Interviewer: The target is an XRE family transcriptional regulator from Chloroflexota.

Target sequence: MDALRYWLAQELQQRGWSHAELARRSGISRPFISQVLSGDAKPSVNFCRKVAAALDESPDKLLRLAGILPPAGPATPEDDATLQELVELARNLPPEQRKEALRYIRYLYQDKA

Starting minibinder: SFSEEDLKDFIEDAAFFFAYGQKGNYELLKKIARKAVEEFGEEIEEIFEKLFDEVAKMELVREYIPEEKFEPIKEKIKKIFENQ

Co-folded model of the target and the binder:
């Protein structure tokens, strides 16, 4: 599951929104939303813009998650160092521990809103 | 069917594809361009000029696509239509 599909699925679950509810709020057809979430269709710039508006999010966040824009860089040099350490620690974890670390990061990511 | 709004969405997607080149599907762009040519025929050049000007003025587009890239991108999109 790519970053946008994962993030969007979690956002809908957190809000209790069906694909139909997102369709109603965004103006995008329900079938296309379902196809994007299933990986059968690629999100467009228009999709990202309309979905971001429905979720009260910045369009560039979704554009970056979709891979349309490059990833945002670290906000500060300290953020860059922290991210580099996180990656290095993860690289050196045994596979099972890496999976557990990923689950915790996903938990924090979902709780961020 | 294929509307002017669909063509505007296509132009926006194509502009980001040529500006950043990430996750784009050039074959998909060609398939959509073919539908546009089939729908609009000889009128496509005039409609494209109008819609590209509208896309180039969109806040999101101007925020992420530098001004100097618009003419090269416009020509690349025109070439996609001409090759259909």
């Amino acid at each position: 599951m790519d970053a946008l599909r994962y993030w969007l699925a979690q956002e809908l679950q957190q809000r209790g929104w069906s694909h139909a509810e997102l369709a109603r709020r965004s103006g995008i057809s329900r079938p296309f939303i379902s196809q994007v979430l299933s990986g059968d269709a690629k999100p467009s710039v228009n999709f990202c813009r309309k979905v971001a508006a429905a979720l009260d999010e910045s369009p560039d966040k979704l554009l970056r998650l979709a891979g349309i824009l490059p990833p945002a860089g670290p906000a500060t040099p300290e953020d860059d160092a922290t991210l580099q350490e996180l990656v290095e620690l993860a690289r050196n974890l045994p596979p099972e521990q890496r999976k557990e670390a990923l689950r915790y990061i996903r938990y924090l990511y979902q709780d961020k809103a | 069917s294929f509307s002017e709004e669909d063509l505007k969405d296509f132009i926006e997607d194509a502009a980001f594809f040529f500006a950043y080149g990430q996750k784009g599907n050039y074959e998909l762009l060609k398939k959509i361009a073919r539908k546009a040519v089939e729908e609009f025929g000889e009128e496509i050049e005039e409609i494209f000029e109008k819609l590209f000007d509208e896309v180039a003025k969109m806040e999101l587009v101007r925020e992420y696509i530098p001004e100097e890239k618009f003419e090269p991108i416009k020509e690349k999109i025109k070439k996609i239509f001409e090759n259909q």

All structures and changes in binding discussed here are predictions, not measurements.

What happens in the first trial, with E12R in the binder?

Designer: E12, on helix 1, rests against the target's V45 and forms a salt bridge with its R49. With arginine, predicted binding is weaker. The variant has no reliable pose, but the likely trouble is charge: a positive side chain now faces another arginine.

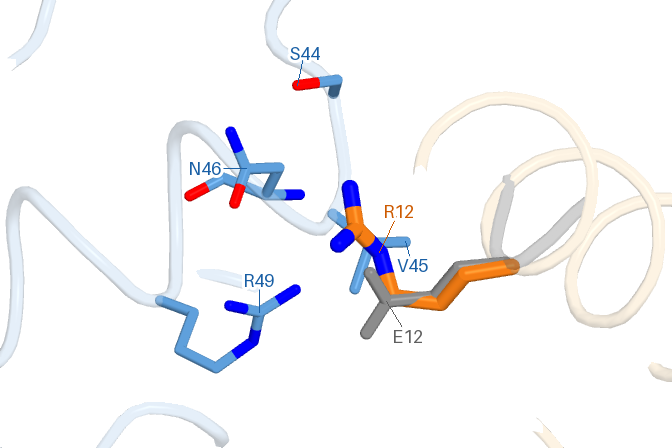
E12R is overlaid on the earlier pose, with the old side chain gray, the new one orange, and target residues including V45 and R49 blue. Dashes in these pictures mark polar contacts in a single prediction; the text counts only contacts that most of the models share.

Interviewer: What about Y20E, further along that helix?

Designer: The binder's Y20 lies against L69 and P70 in a target loop. The calculation disfavors the substitution. No trustworthy placement emerges; presumably a charged glutamate is a poor replacement for a ring covering nonpolar side chains.

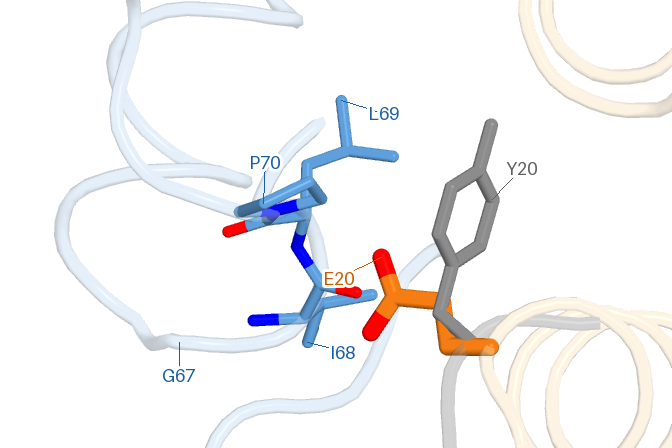
Y20E is superimposed on the earlier pose beside target residues L69 and P70.

Interviewer: How does D13Y fare?

Designer: D13, also on binder helix 1, touches the target's S44 and hydrogen-bonds to the backbone of its V45. Computed binding goes down, and the pose becomes uncertain. A short carboxylate is well suited to accepting a bond from a backbone NH, a geometry that bulky tyrosine probably cannot reproduce.

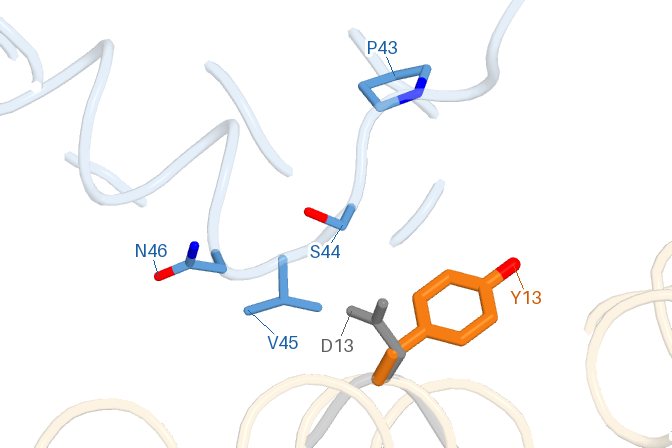
D13Y is laid onto the earlier pose near the target's S44 and V45.

Interviewer: And the same exchange a turn earlier, D9Y?

Designer: The binder's D9 sits against the target's N46. Predicted binding is stronger with tyrosine, so this variant becomes the current lead. Y9 has the same partner, and its broad ring may simply cover the asparagine's amide better than a small aspartate does.

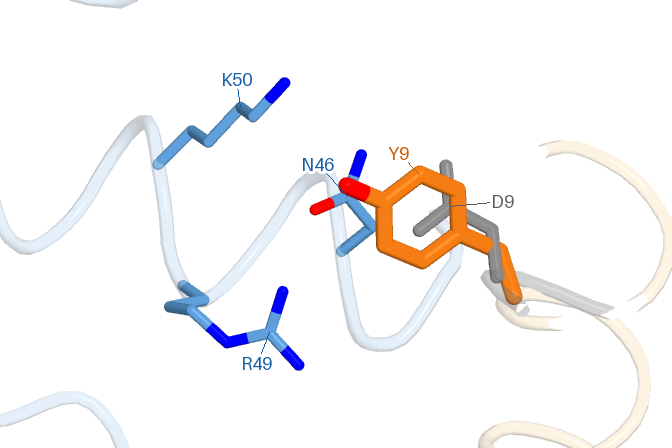
D9Y is shown with target residues N46, R49 and K50.

Interviewer: With Y9 in place, what does E63K do?

Designer: E63, on binder helix 4, has no consistent contact with the target. Computed binding goes up sharply, and K63 joins Y9 in the current lead. The lysine has no consistent contact here either, although the binder's Y64 now reaches the target's L63. Reversing the charge near the target's acidic D60 could turn repulsion into attraction, but the contacts alone do not explain so large a gain.

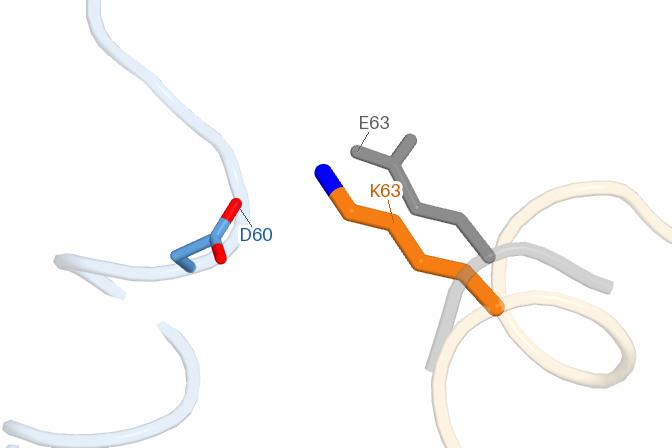
E63K appears alongside the target's D60.

Interviewer: Back on helix 1, what comes of Y9N?

Designer: The binder's Y9 leans on the target's N46. Asparagine is inferior by the score, so tyrosine stays. N9 still meets N46, while the binder's Y64 loses touch with the target's L63. The smaller side chain probably offers less packing surface and may let the binder shift.

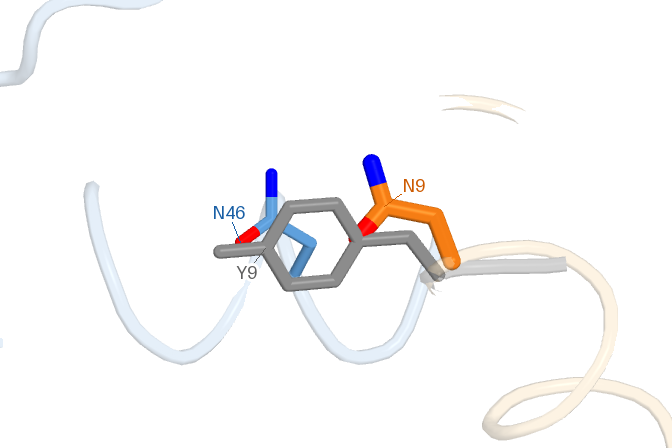
Y9N is shown by target N46, with the old binder laid onto the new pose.

Interviewer: What about N25Q, on helix 2?

Designer: In the current lead, N25 contacts K42 in a target loop. Predicted binding is essentially unchanged, and the substitution is not kept. Glutamine touches the same lysine, suggesting that either length of amide fits here.

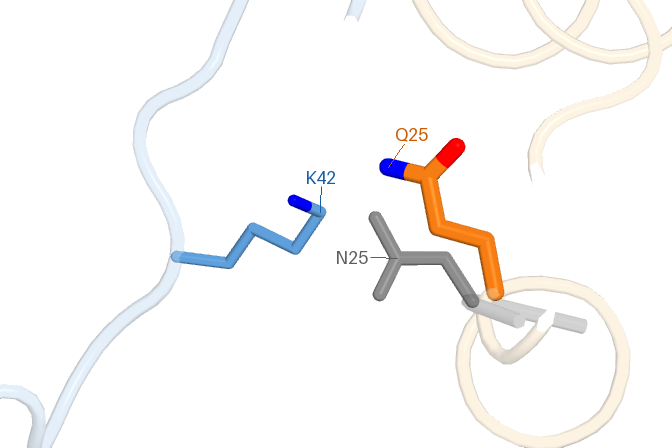
N25Q is drawn next to the target's K42.

Interviewer: How does the D13H trial turn out?

Designer: It replaces the binder aspartate that touches target S44 and bonds to the V45 backbone. The calculation strongly disfavors it. Histidine contacts the target's S44 and I68, but the backbone bond is gone, as is the contact between binder Y64 and target L63. Together with D13Y, this suggests that extra bulk cannot make up for a well-placed hydrogen bond.

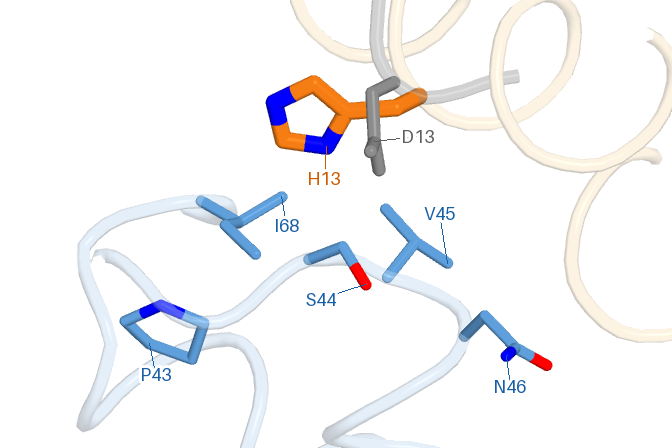
D13H is shown among target residues including S44, V45 and I68.

Interviewer: What happens with L60I?

Designer: L60, on binder helix 4, nestles against the target's R49 and P59. Predicted binding is much weaker. Isoleucine touches the target's L63 instead, and the binder's Q22 gains a hydrogen bond to the backbone of target G67. The two side chains are the same size, so shape is the likely issue: isoleucine branches closer to the backbone and may fill this space poorly.

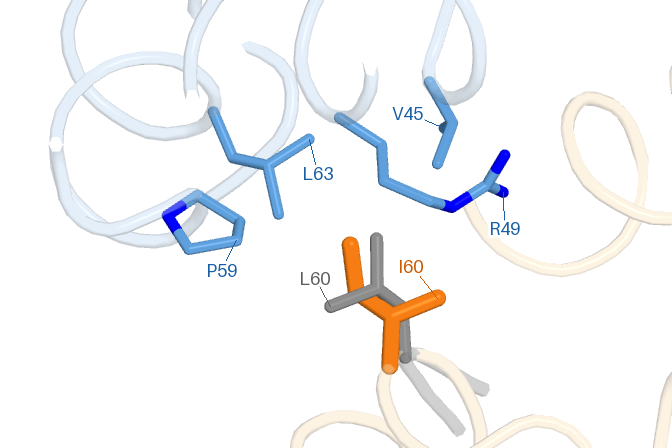
L60I is pictured with the target's V45, R49, P59 and L63.

Interviewer: And F16Y?

Designer: F16, on binder helix 1, fits against a hydrophobic patch made of the target's V45, I68 and L69. Computed binding drops steeply. Without a dependable pose I cannot name new contacts, but the added hydroxyl may crowd the patch or be buried without a polar partner.

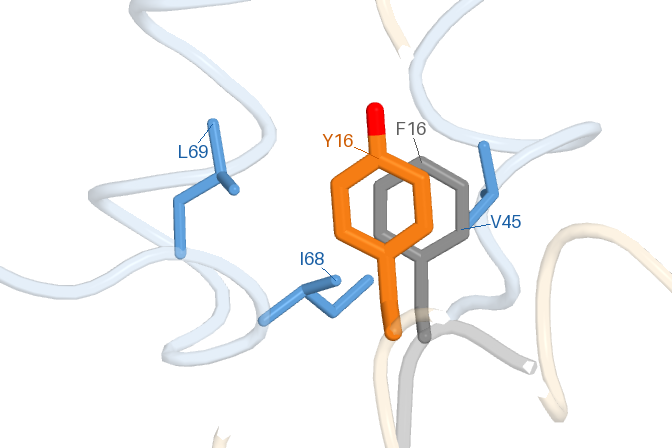
F16Y is shown with target residues V45, I68 and L69.

Interviewer: What does Y64A do on helix 4?

Designer: The binder's Y64 hydrogen-bonds to the target's D60 and lies against that residue, L63 and L69. Alanine is inferior by the score. It only grazes L69, so the loss plausibly reflects both the missing hydrogen bond and the missing ring.

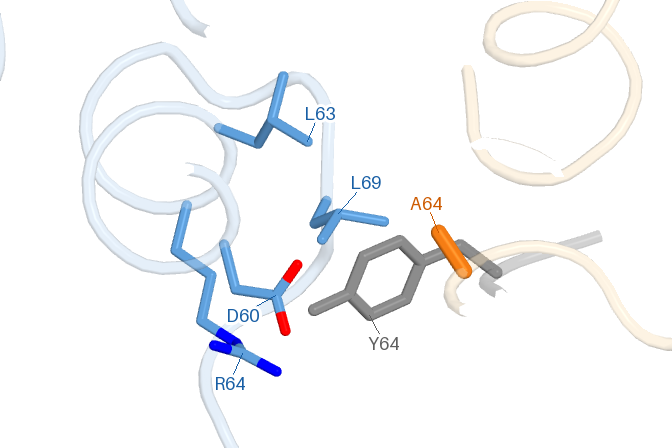
Y64A appears with the target's D60, L63, R64 and L69.

Interviewer: How does Y9Q compare with the current lead?

Designer: Again the tyrosine resting on target N46 is replaced, and predicted binding is weaker. Glutamine keeps that contact, while binder Y64 parts from target L63. Aspartate, asparagine and glutamine all reach N46 yet trail tyrosine, which points to a benefit from the ring's larger surface.

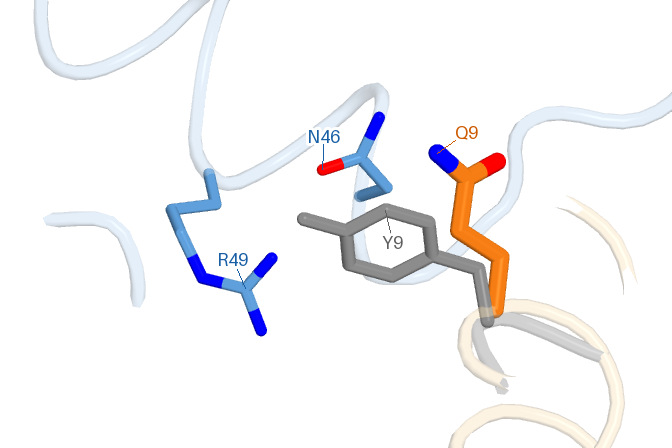
Y9Q is drawn beside target residues N46 and R49.

Interviewer: What about L60A?

Designer: This shortens the binder leucine that meets the target's R49 and P59. It is far inferior by the score. Alanine merely brushes R49, and probably leaves a gap where leucine supplies nonpolar packing.

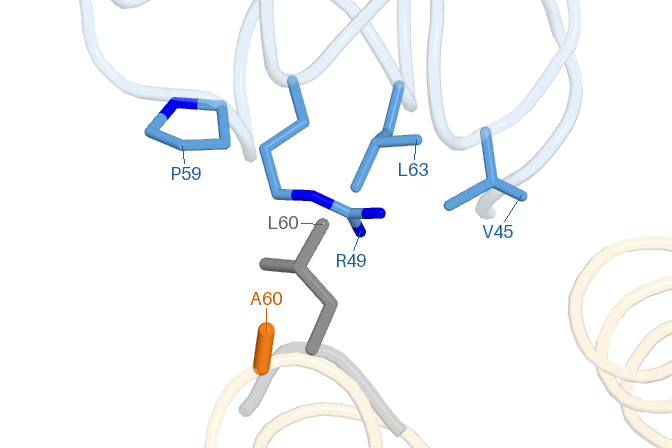
L60A is shown with the target's V45, R49, P59 and L63.

Interviewer: And its neighbor, V61I?

Designer: V61, on binder helix 4, makes no lasting contact with the target. Computed binding goes down. Isoleucine makes none either, but binder L60 loses target P59, and binder Y64 loses target L63. The effect looks indirect, with the extra carbon perhaps nudging the helix out of position.

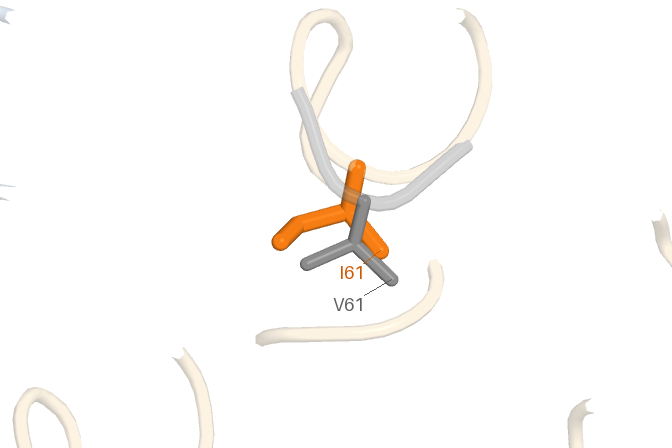
V61I is shown with no target residue close enough to draw.

Interviewer: What is the result for F16I?

Designer: It removes the binder ring lying across target V45, I68 and L69. The calculation heavily disfavors it and gives no reliable pose. Being hydrophobic is apparently not enough; with tyrosine also disfavored, the patch seems to suit a flat, wholly nonpolar ring.

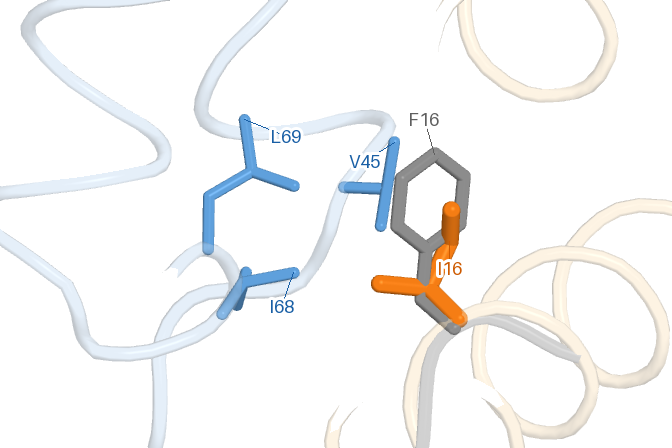
F16I is overlaid on the earlier pose by the target's V45, I68 and L69.

Interviewer: What comes of Y64H?

Designer: The binder's Y64 touches target D60, L63 and L69, with a hydrogen bond to D60. Histidine is favored by the calculation and enters the current lead alongside Y9 and K63. It keeps the bond and the packing against D60 and L69, but no longer reaches L63, so that contact is dispensable. Alanine's result suggests a ring with a hydrogen-bond donor is useful here, and the smaller ring may meet D60 more comfortably.

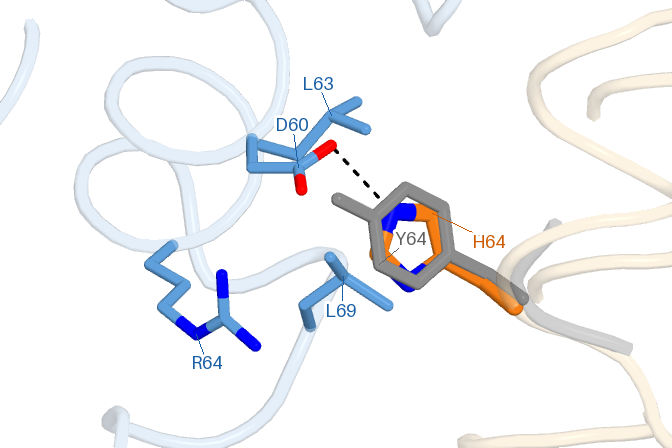
Y64H is pictured with target residues D60, L63, R64 and L69.

Interviewer: How does L60K fare on that background?

Designer: The binder's L60 now contacts the target's R49, P59 and L63. With lysine, predicted binding is much weaker, and no convincing pose emerges. A positive charge is probably unwelcome on a largely nonpolar surface next to an arginine.

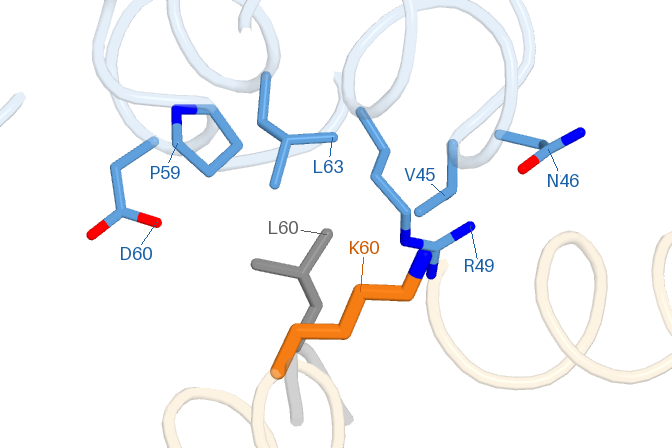
L60K is laid onto the earlier pose near target residues including R49, P59 and L63.

Interviewer: And E12Q?

Designer: The binder's E12 still touches target V45 and pairs with R49. Computed binding goes down a long way. Glutamine retains V45 but loses the salt bridge. Elsewhere, binder Y9 gains contact with target R49, binder L60 loses it, and binder D13 no longer rests on target S44. Since glutamine is close to glutamate in shape, the negative charge is probably what matters, consistent with E12R.

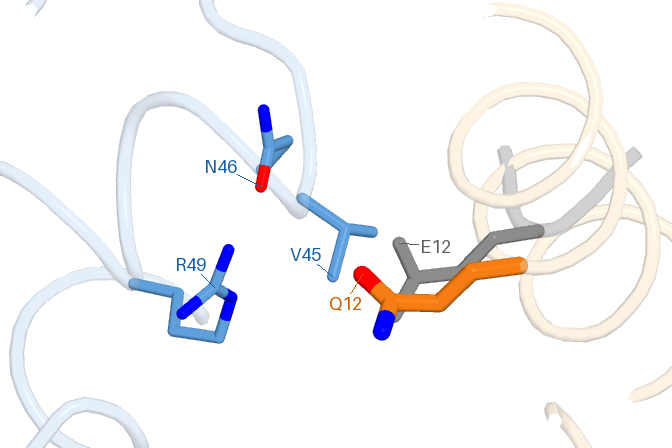
E12Q is shown with the target's V45, N46 and R49.

Interviewer: Which design is best overall?

Designer: The one carrying D9Y, E63K and Y64H. Its predicted binding is much stronger than the starting design's, and its interface is modelled with confidence.

Its sequence is: SFSEEDLKYFIEDAAFFFAYGQKGNYELLKKIARKAVEEFGEEIEEIFEKLFDEVAKMELVRKHIPEEKFEPIKEKIKKIFENQ

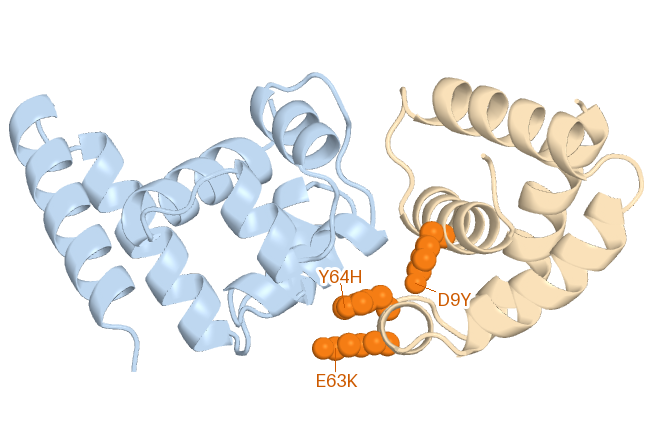
The final complex has the target in pale blue, the binder in pale orange, and the side chains from D9Y, E63K and Y64H as orange spheres.

Interviewer: What does this target want from a binder?

Designer: On binder helix 1, the predictions favor glutamate at 12 to pair with target R49, aspartate at 13 to bond to the V45 backbone, and phenylalanine at 16 to cover V45, I68 and L69. Tyrosines flank these, at 9 against target N46 and at 20 against target L69 and P70.

On binder helix 4, they favor leucine at 60 against target R49, P59 and L63, and valine over isoleucine at 61. The target's D60 is best served by histidine at binder position 64, which hydrogen-bonds to it, and lysine at 63, which forms a salt bridge with it in the final model. Binder position 25 tolerates either amide.

The predictions argue against removing the binder's acids at 12 and 13, putting glutamate at 20, or giving up the rings at 9 and 64. They are especially strict about shape and polarity at 16 and 60, where even close chemical relatives make computed binding much weaker.